# Minibinder design against the AbiEi antitoxin N-terminal domain

The target is the bacterial transcriptional regulator AbiEi antitoxin N-terminal domain-containing protein.

Target sequence: MRVATPERAFLEMLDELPAQESFHNVDMIAEGLRTLSPRRLKTLLAHCSSVKVKRLFFWFVDRHHHSWLKSVDKAEFDLGSGKRMLVKGGRLDPTYLITVRDDLNVPV

Starting binder sequence: DRERIALRVSVIGDGGKKHNMLLILELSDDSYYVTKKPNLSDDVVEKVMKILRDFFKGKVKSISYERVSEPDNPFVRIRVKLN

All structures and binding outcomes here are computational predictions, and none comes from an experiment.

## Round 1

The p.Ile51Gly variant is predicted to bind less tightly than the parent sequence, which is kept. Ile51, in the binder's helix, only grazes target Met1, yet with glycine no reliable complex emerges. Glycine probably destabilizes the helix or leaves a cavity in the binder.

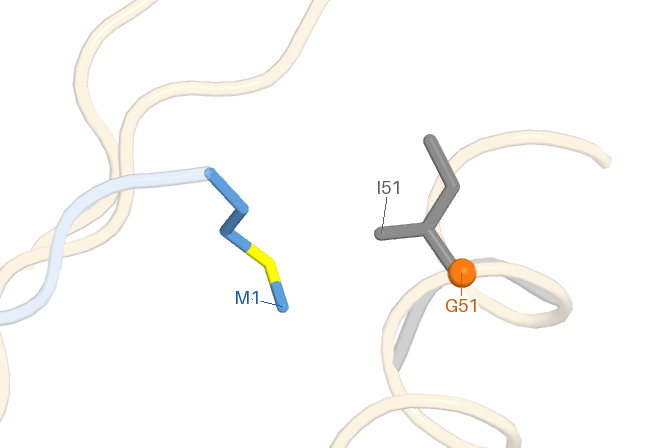
p.Ile51Gly near target Met1, laid onto the parent's pose, with the old side chain gray, the new one orange and target residues blue. Only one of the repeated predictions is pictured each time, with dashes for its possible hydrogen bonds; the text goes by what most predictions agree on, which may be fewer bonds.

## Round 2

Versus the parent sequence, p.Arg4Leu is expected to bind about equally well, and it is not adopted. The binder's loop residue Arg4 touches target Pro6, pairs with Glu7 and hydrogen-bonds to the Thr35 backbone, but lies near the positive Arg40. In a shifted pose, leucine rests against target Pro6 and Leu33. Nonpolar contact and relief from repulsion may offset the lost polar bonds.

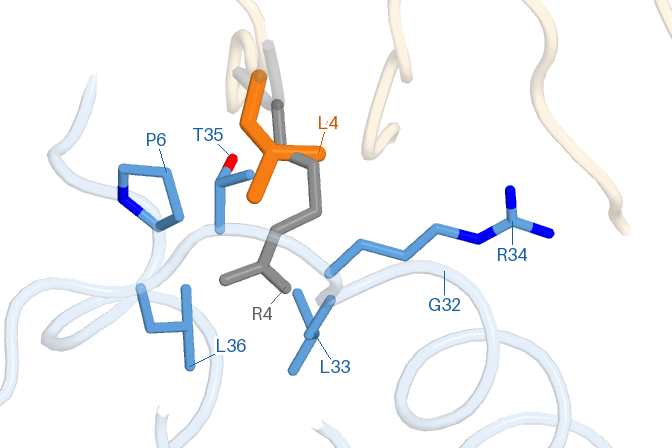
p.Arg4Leu near target Pro6, Leu33 and Thr35, with the old binder laid onto the new pose.

## Round 3

Carrying p.Leu22His/p.Ile24Val/p.Phe55Leu, the binder is predicted to attach less firmly, so the parent sequence stays. In its second strand, Leu22 covers target Ala9, Phe10 and Ile29, and Ile24 meets target Pro6. The helix residue Phe55 lies against target Met1 and Val3. The variant finds no dependable placement, plausibly because these hydrophobic contacts all become smaller or more polar together.

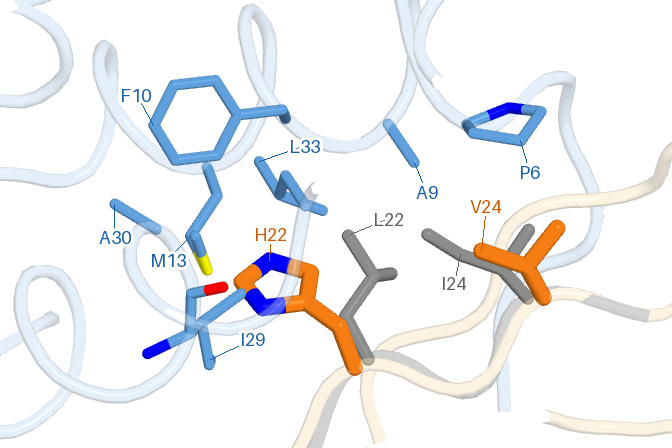
p.Leu22His and p.Ile24Val near target Pro6, Ala9, Phe10 and Ile29, laid onto the parent's pose.

## Round 4

Next is p.Arg4Gln/p.Asn20Arg/p.Lys37Tyr. This binder is modelled to bind more strongly and becomes the parent sequence. Gln4 gives up the salt bridge to target Glu7 but hydrogen-bonds to Thr35 and the backbone of Gly32 and Arg34. In the binder's second strand, Asn20 hardly reaches the target, whereas arginine pairs with target Glu16 and hydrogen-bonds to Gln20. Loop residue Tyr37 meets target Ile29, where lysine had no lasting contact. Any of these mutations could contribute.

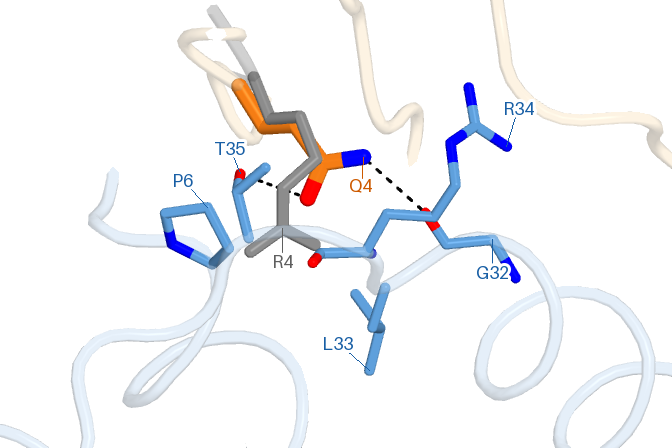
p.Arg4Gln near target Gly32, Arg34 and Thr35, with the old binder laid onto the new pose.

## Round 5

With p.Arg2Glu/p.Val9Tyr/p.Asp72Ile, the predicted complex weakens, and the mutations are dropped. In the binder's loops, position 2 loses a faint touch on target Thr35, and position 72 moves from target Pro107 to Asn105. Tyr9, in the first strand, meets target Met1 as valine did. Binder Gln4, Pro38 and Phe75 also lose contacts, but no single mutation can be blamed.

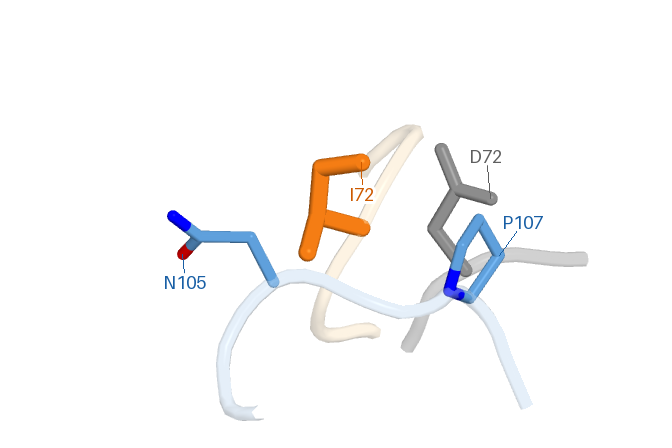
p.Asp72Ile near target Asn105 and Pro107.

## Round 6

As for p.Phe55Leu, the binder ends up with worse predicted binding, and phenylalanine stays. From the binder's helix, the aromatic ring spans target Met1 and Val3, while leucine reaches only Met1. The smaller side chain probably covers this hydrophobic patch less well, which may also have contributed in round 3.

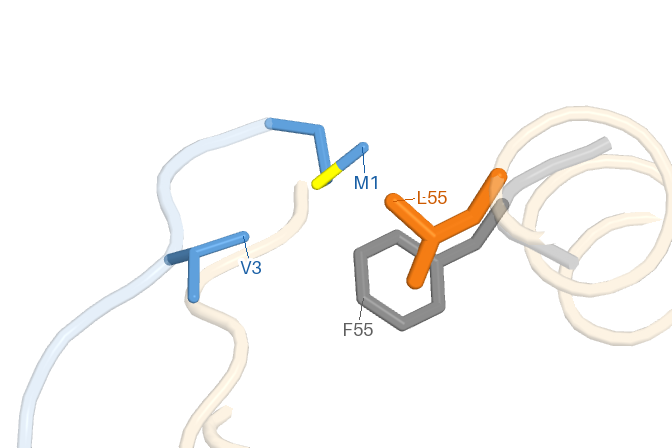
p.Phe55Leu beside target Met1 and Val3.

## Round 7

The p.Arg8Val variant is predicted to bind more tightly and becomes the parent sequence. In the binder's first strand, Arg8 pairs with target Glu16 but sits beside the like-charged target Arg2. Valine loses both the attraction and the repulsion, keeping the backbone hydrogen bond and side-chain contact with target Arg2. That trade, or valine's preference for strands, may help in this setting.

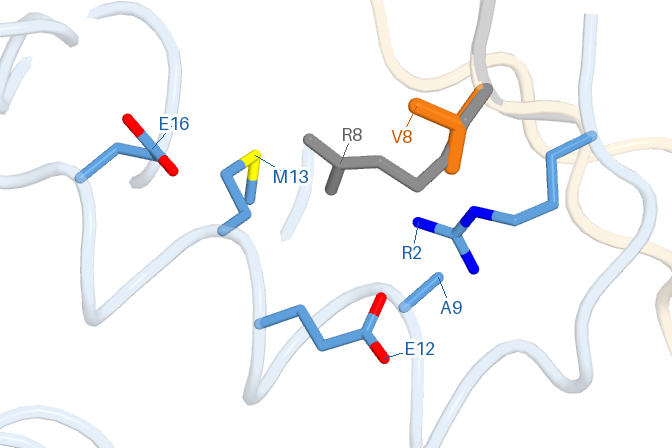
p.Arg8Val near target Arg2, Met13 and Glu16.

## Round 8

Versus the parent sequence, p.Val8Arg/p.Pro38Gln is computed to bind better, and both mutations carry forward. In a shifted pose, the restored Arg8 regains target Glu16 and lies along Ala9 and Met13, despite the nearby charge of target Arg2. Loop residue Pro38 rested on target Asn25 and Met28, whereas glutamine only brushes Met28. Binder Arg20 now pairs with target Glu21, and binder Gln4 exchanges backbone partners for target Pro6.

This design differs from the round 4 design only at position 38, which points to glutamine as the source of the gain. Its own contact does not explain this, but replacing a rigid proline may let the binder settle differently.

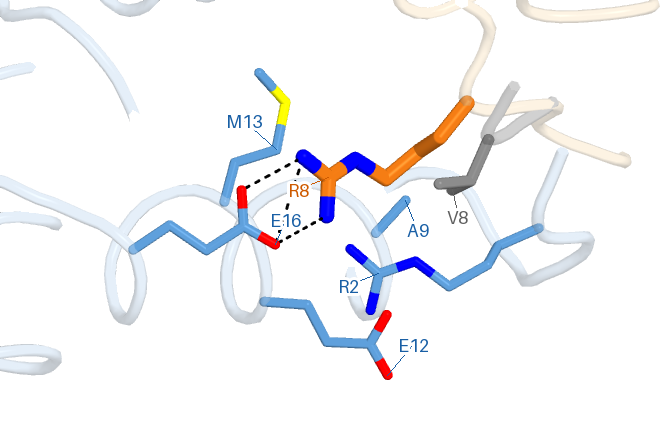
p.Val8Arg near target Arg2, Ala9, Met13 and Glu16.

## Round 9

Carrying p.Pro71Gly/p.Asn73Lys, the binder is expected to attach more firmly, making this the new parent sequence. Loop position 71 has no lasting target contact with either residue. In the fifth strand, Lys73 replaces asparagine's hydrogen bond to target Arg34 with a salt bridge to target Glu31, and binder Glu70 now pairs with that arginine. Matched charges are a likely benefit, though glycine's flexibility could also matter.

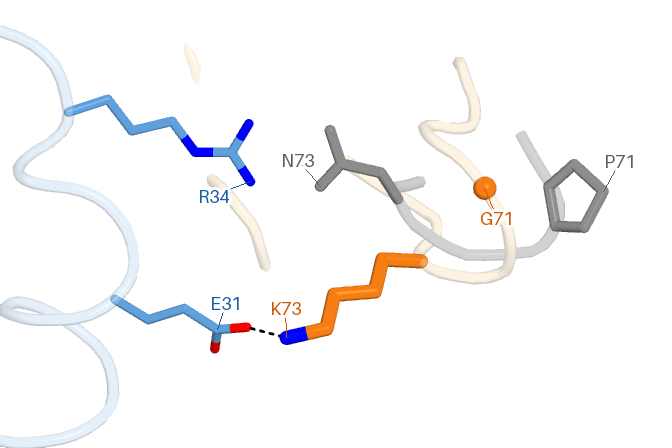
p.Asn73Lys and p.Pro71Gly near target Glu31 and Arg34.

## Round 10

Next is p.Asp14Asn/p.Met21Leu. This binder is modelled to bind far more weakly than the parent sequence and is discarded. Neither loop position 14 nor second-strand position 21 engages the target steadily, before or after. The contacts of binder Arg8 and Arg20 rearrange but hardly explain so large a drop, which may originate in the binder's own fold.

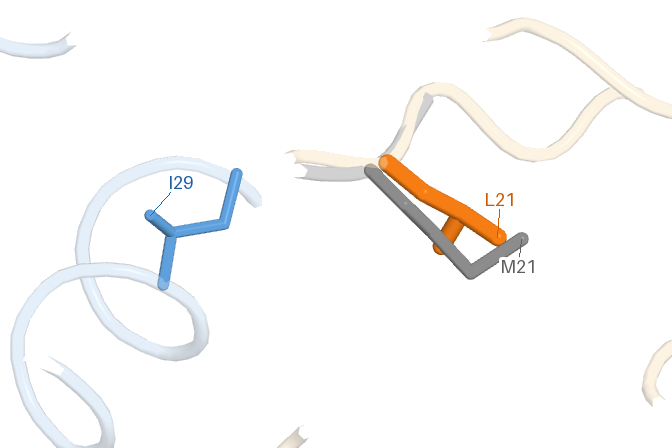
p.Met21Leu near target Ile29.

## Round 11

With p.Arg20Ile/p.Tyr37Pro, the predicted complex weakens sharply, and the parent sequence stands. Binder Arg20 forms a salt bridge with target Glu21 and a backbone hydrogen bond to Asn25, while isoleucine merely skims that area. In the loop, Pro37 keeps tyrosine's contact with target Gly32 but loses Arg34. Removing a positive charge beside an acidic patch is a plausible cause, although the mutations are not separated here.

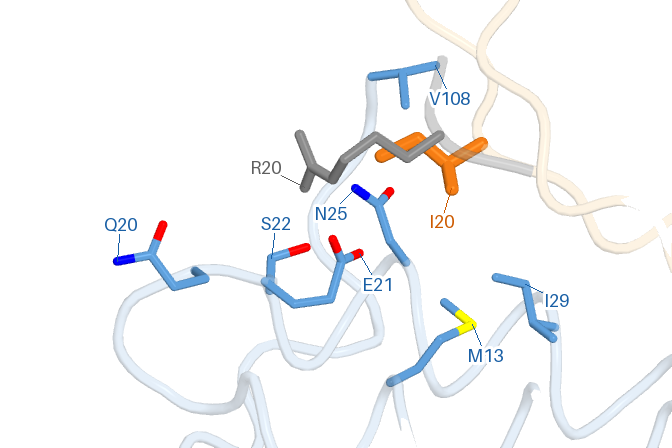
p.Arg20Ile near target Met13, Glu21, Asn25 and Ile29.

## Round 12

As for p.Asp1Gln/p.Tyr37Thr/p.Lys73Gln, the binder ends up with worse predicted binding, and none is kept. The pose shifts, and the binder's first residue loses its hydrogen bond to target Ser37. Binder Thr37 leaves target Gly32 and Arg34 for a slight touch on Met28. Neutral Gln73 lies against target His24 instead of pairing with Glu31. The loss may be shared among these changes.

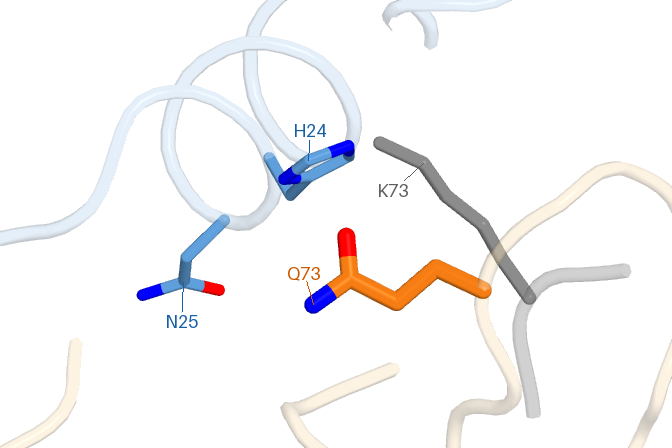
p.Lys73Gln near target His24 and Asn25, with the old binder laid onto the new pose.

## Round 13

The p.Leu22Met variant is predicted to bind about as well as the parent sequence, so leucine stays. From the second strand, methionine keeps target Ala9 and Ile29 and also reaches Phe10 and Met13, while binder Arg8 loses its packing against target Arg2. The patch appears to accept either hydrophobic side chain, without rewarding extra reach.

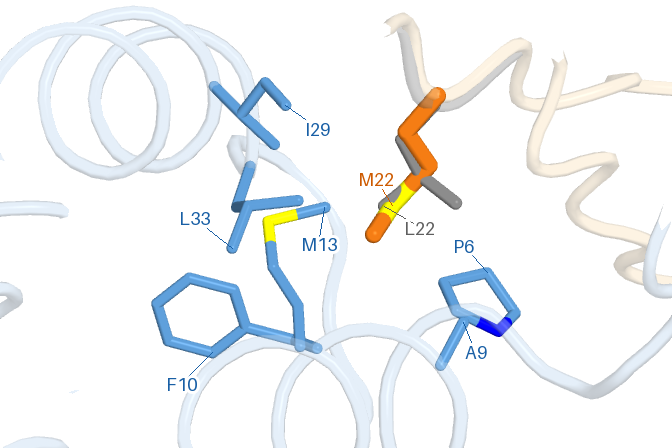
p.Leu22Met near target Ala9, Phe10, Met13 and Ile29.

## Round 14

Versus the parent sequence, p.Thr35Ser is computed to bind far worse and is dropped. Neither residue at this third-strand position of the binder holds a target contact, yet nearby binder Tyr37 loses target Gly32 and Arg34. Branched threonine may brace the strand better than serine, but the contacts alone do not account for the size of the loss.

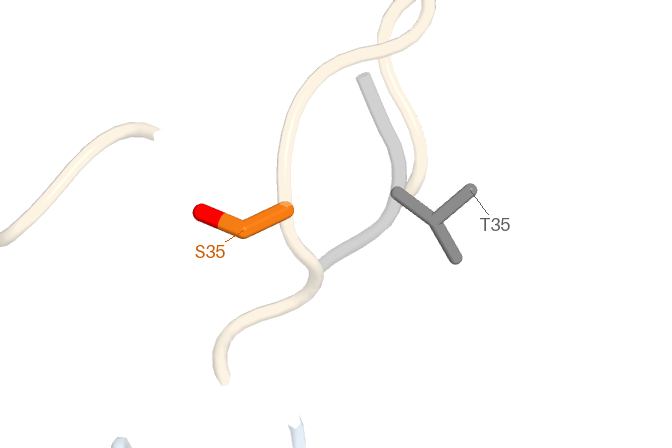
p.Thr35Ser, with no target residue close enough to be drawn.

## Round 15

Carrying p.Asn83Gln, the binder is expected to attach with about equal firmness, and the parent sequence is retained. This conservative mutation lengthens the binder's last side chain, which makes no lasting target contact in either form.

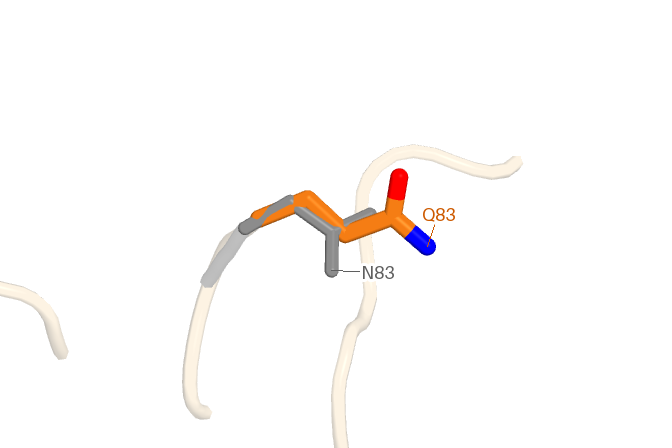
p.Asn83Gln, with no target residue near enough to show.

## Round 16

Next is p.Gln4Arg/p.Tyr37Lys/p.Lys73Asn. This binder is modelled to bind far more weakly than the parent sequence and is set aside. All three positions revert to their starting residues. Binder Arg4 recovers its bonds to target Glu7 and Thr35, but Lys37 puts a positive charge beside target Arg34, and Asn73 loses the salt bridge to target Glu31. These penalties may outweigh whatever arginine regains.

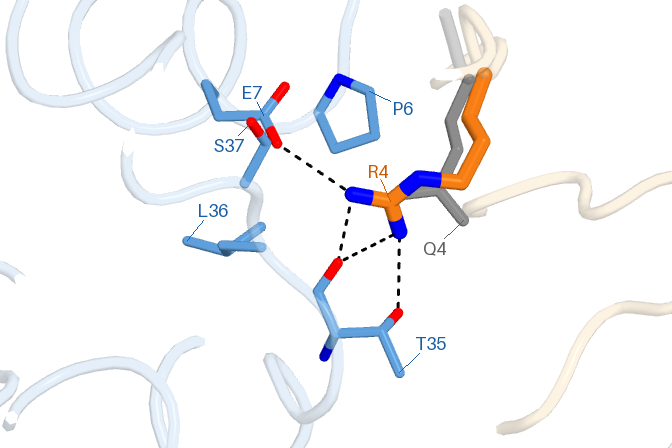
p.Gln4Arg near target Pro6, Glu7 and Thr35.

## Round 17

With p.Ile24Val/p.Lys36Ile/p.Tyr37Pro, the predicted complex stays about as strong as before, and the parent sequence is kept. Binder Val24 still meets target Pro6, and third-strand position 36 remains without steady contact. Binder Pro37 only brushes target Met28 and Gly32. Tyrosine thus seems dispensable here, which points toward the loss of Arg20 in round 11, unless the accompanying mutations compensate.

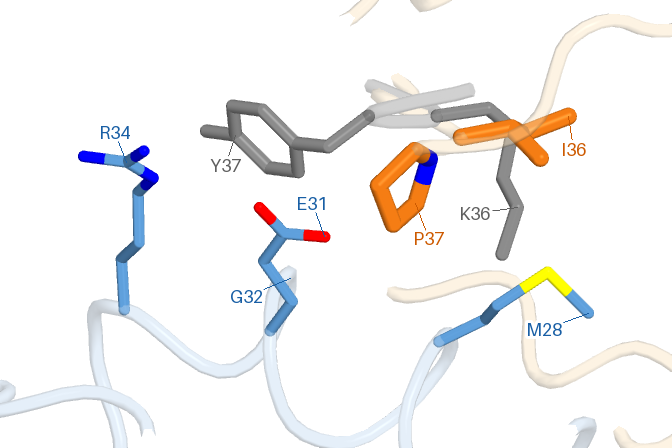
p.Tyr37Pro and p.Lys36Ile near target Met28, Gly32 and Arg34.

## Round 18

As for p.Glu3Phe/p.Ile5Asp, the binder ends up with far worse predicted binding, and both are dropped. Loop position 3 exchanges contact with target Thr5 for a glancing touch on Arg40. At the start of the first strand, isoleucine only skims target Val3, Ala4 and Pro6, while aspartate presses against Val3. A charge on that hydrophobic surface, from a residue poorly suited to strands, may be costly.

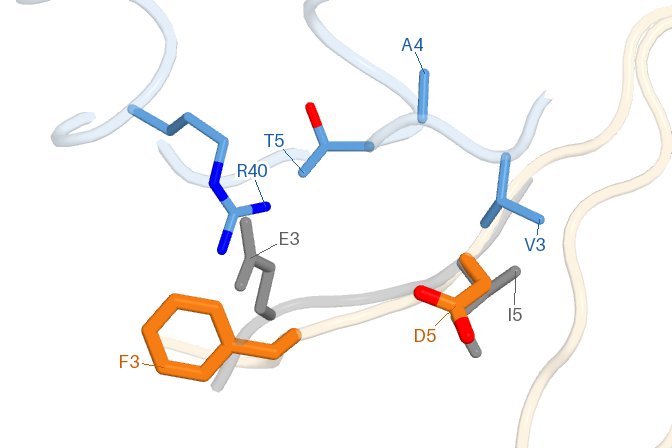
p.Ile5Asp and p.Glu3Phe near target Val3, Thr5 and Arg40.

## Round 19

The p.Ala6Glu/p.Arg8Tyr/p.Tyr37Gln variant is predicted to bind far less tightly than the parent sequence and is not adopted. Binder Ala6 and Arg8 pair backbone to backbone with target Ala4 and Arg2, and Ala6 also fits against target Pro6. The variant, which also replaces the ring lying on target Gly32 and Arg34, yields no credible complex. Crowding by glutamate or tyrosine may disrupt the strand pairing.

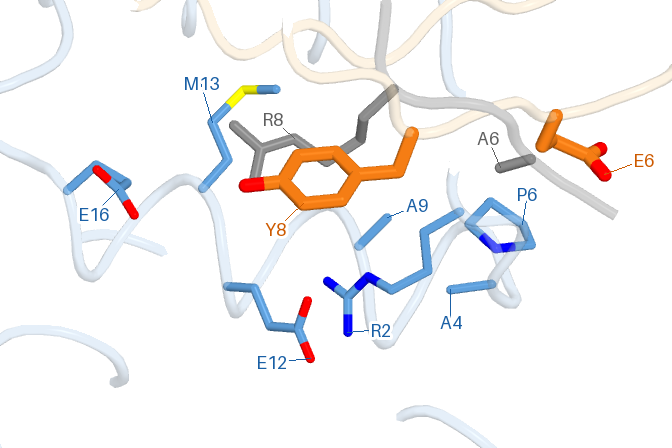
p.Arg8Tyr and p.Ala6Glu near target Arg2, Ala4, Pro6 and Glu16, laid onto the parent's pose.

## Final design and what the predictions favor

The best design comes from round 9 and carries p.Arg4Gln/p.Asn20Arg/p.Lys37Tyr/p.Pro38Gln/p.Pro71Gly/p.Asn73Lys. Its predicted binding is far better than the starting design's, and its interface is modelled with confidence.

Final binder sequence: DREQIALRVSVIGDGGKKHRMLLILELSDDSYYVTKYQNLSDDVVEKVMKILRDFFKGKVKSISYERVSEGDKPFVRIRVKLN

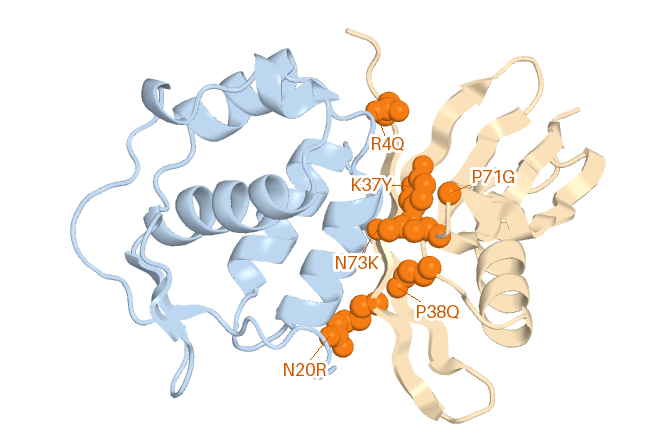
The whole final complex, with the target pale blue, the binder pale orange and side chains that differ from the start as orange spheres.

The predictions favor a binder strand that pairs with target Arg2 and Ala4 through positions 8 and 6. Position 6 is small alanine in every improved design, while position 8 accepts valine or arginine depending on context. Hydrophobic side chains surround this pairing. Binder Leu7, Val9 and Phe55 cover target Met1, with Leu7 also reaching Val3, and phenylalanine is preferred to leucine at 55. Binder leucine or methionine at 22 suits target Ala9 and Ile29, and isoleucine or valine at 24 suits target Pro6.

At the edges, the favored design matches charges: binder Arg8 with target Glu16, Arg20 with Glu21, Lys73 with Glu31 and Glu70 with Arg34. It has neutral residues at binder positions 4 and 37, and glutamine rather than proline at 38. Much of this evidence comes from combined mutations, so individual contributions remain uncertain.

The predictions argue against glycine at binder position 51 and, more tentatively, against a charge at 5, bulk at 6, a polar residue at 22, or lysine at 37 facing target Arg34. They also favor keeping binder Thr35 and the Asp14 and Met21 combination, since even conservative mutations away from the contact surface can sharply reduce predicted binding.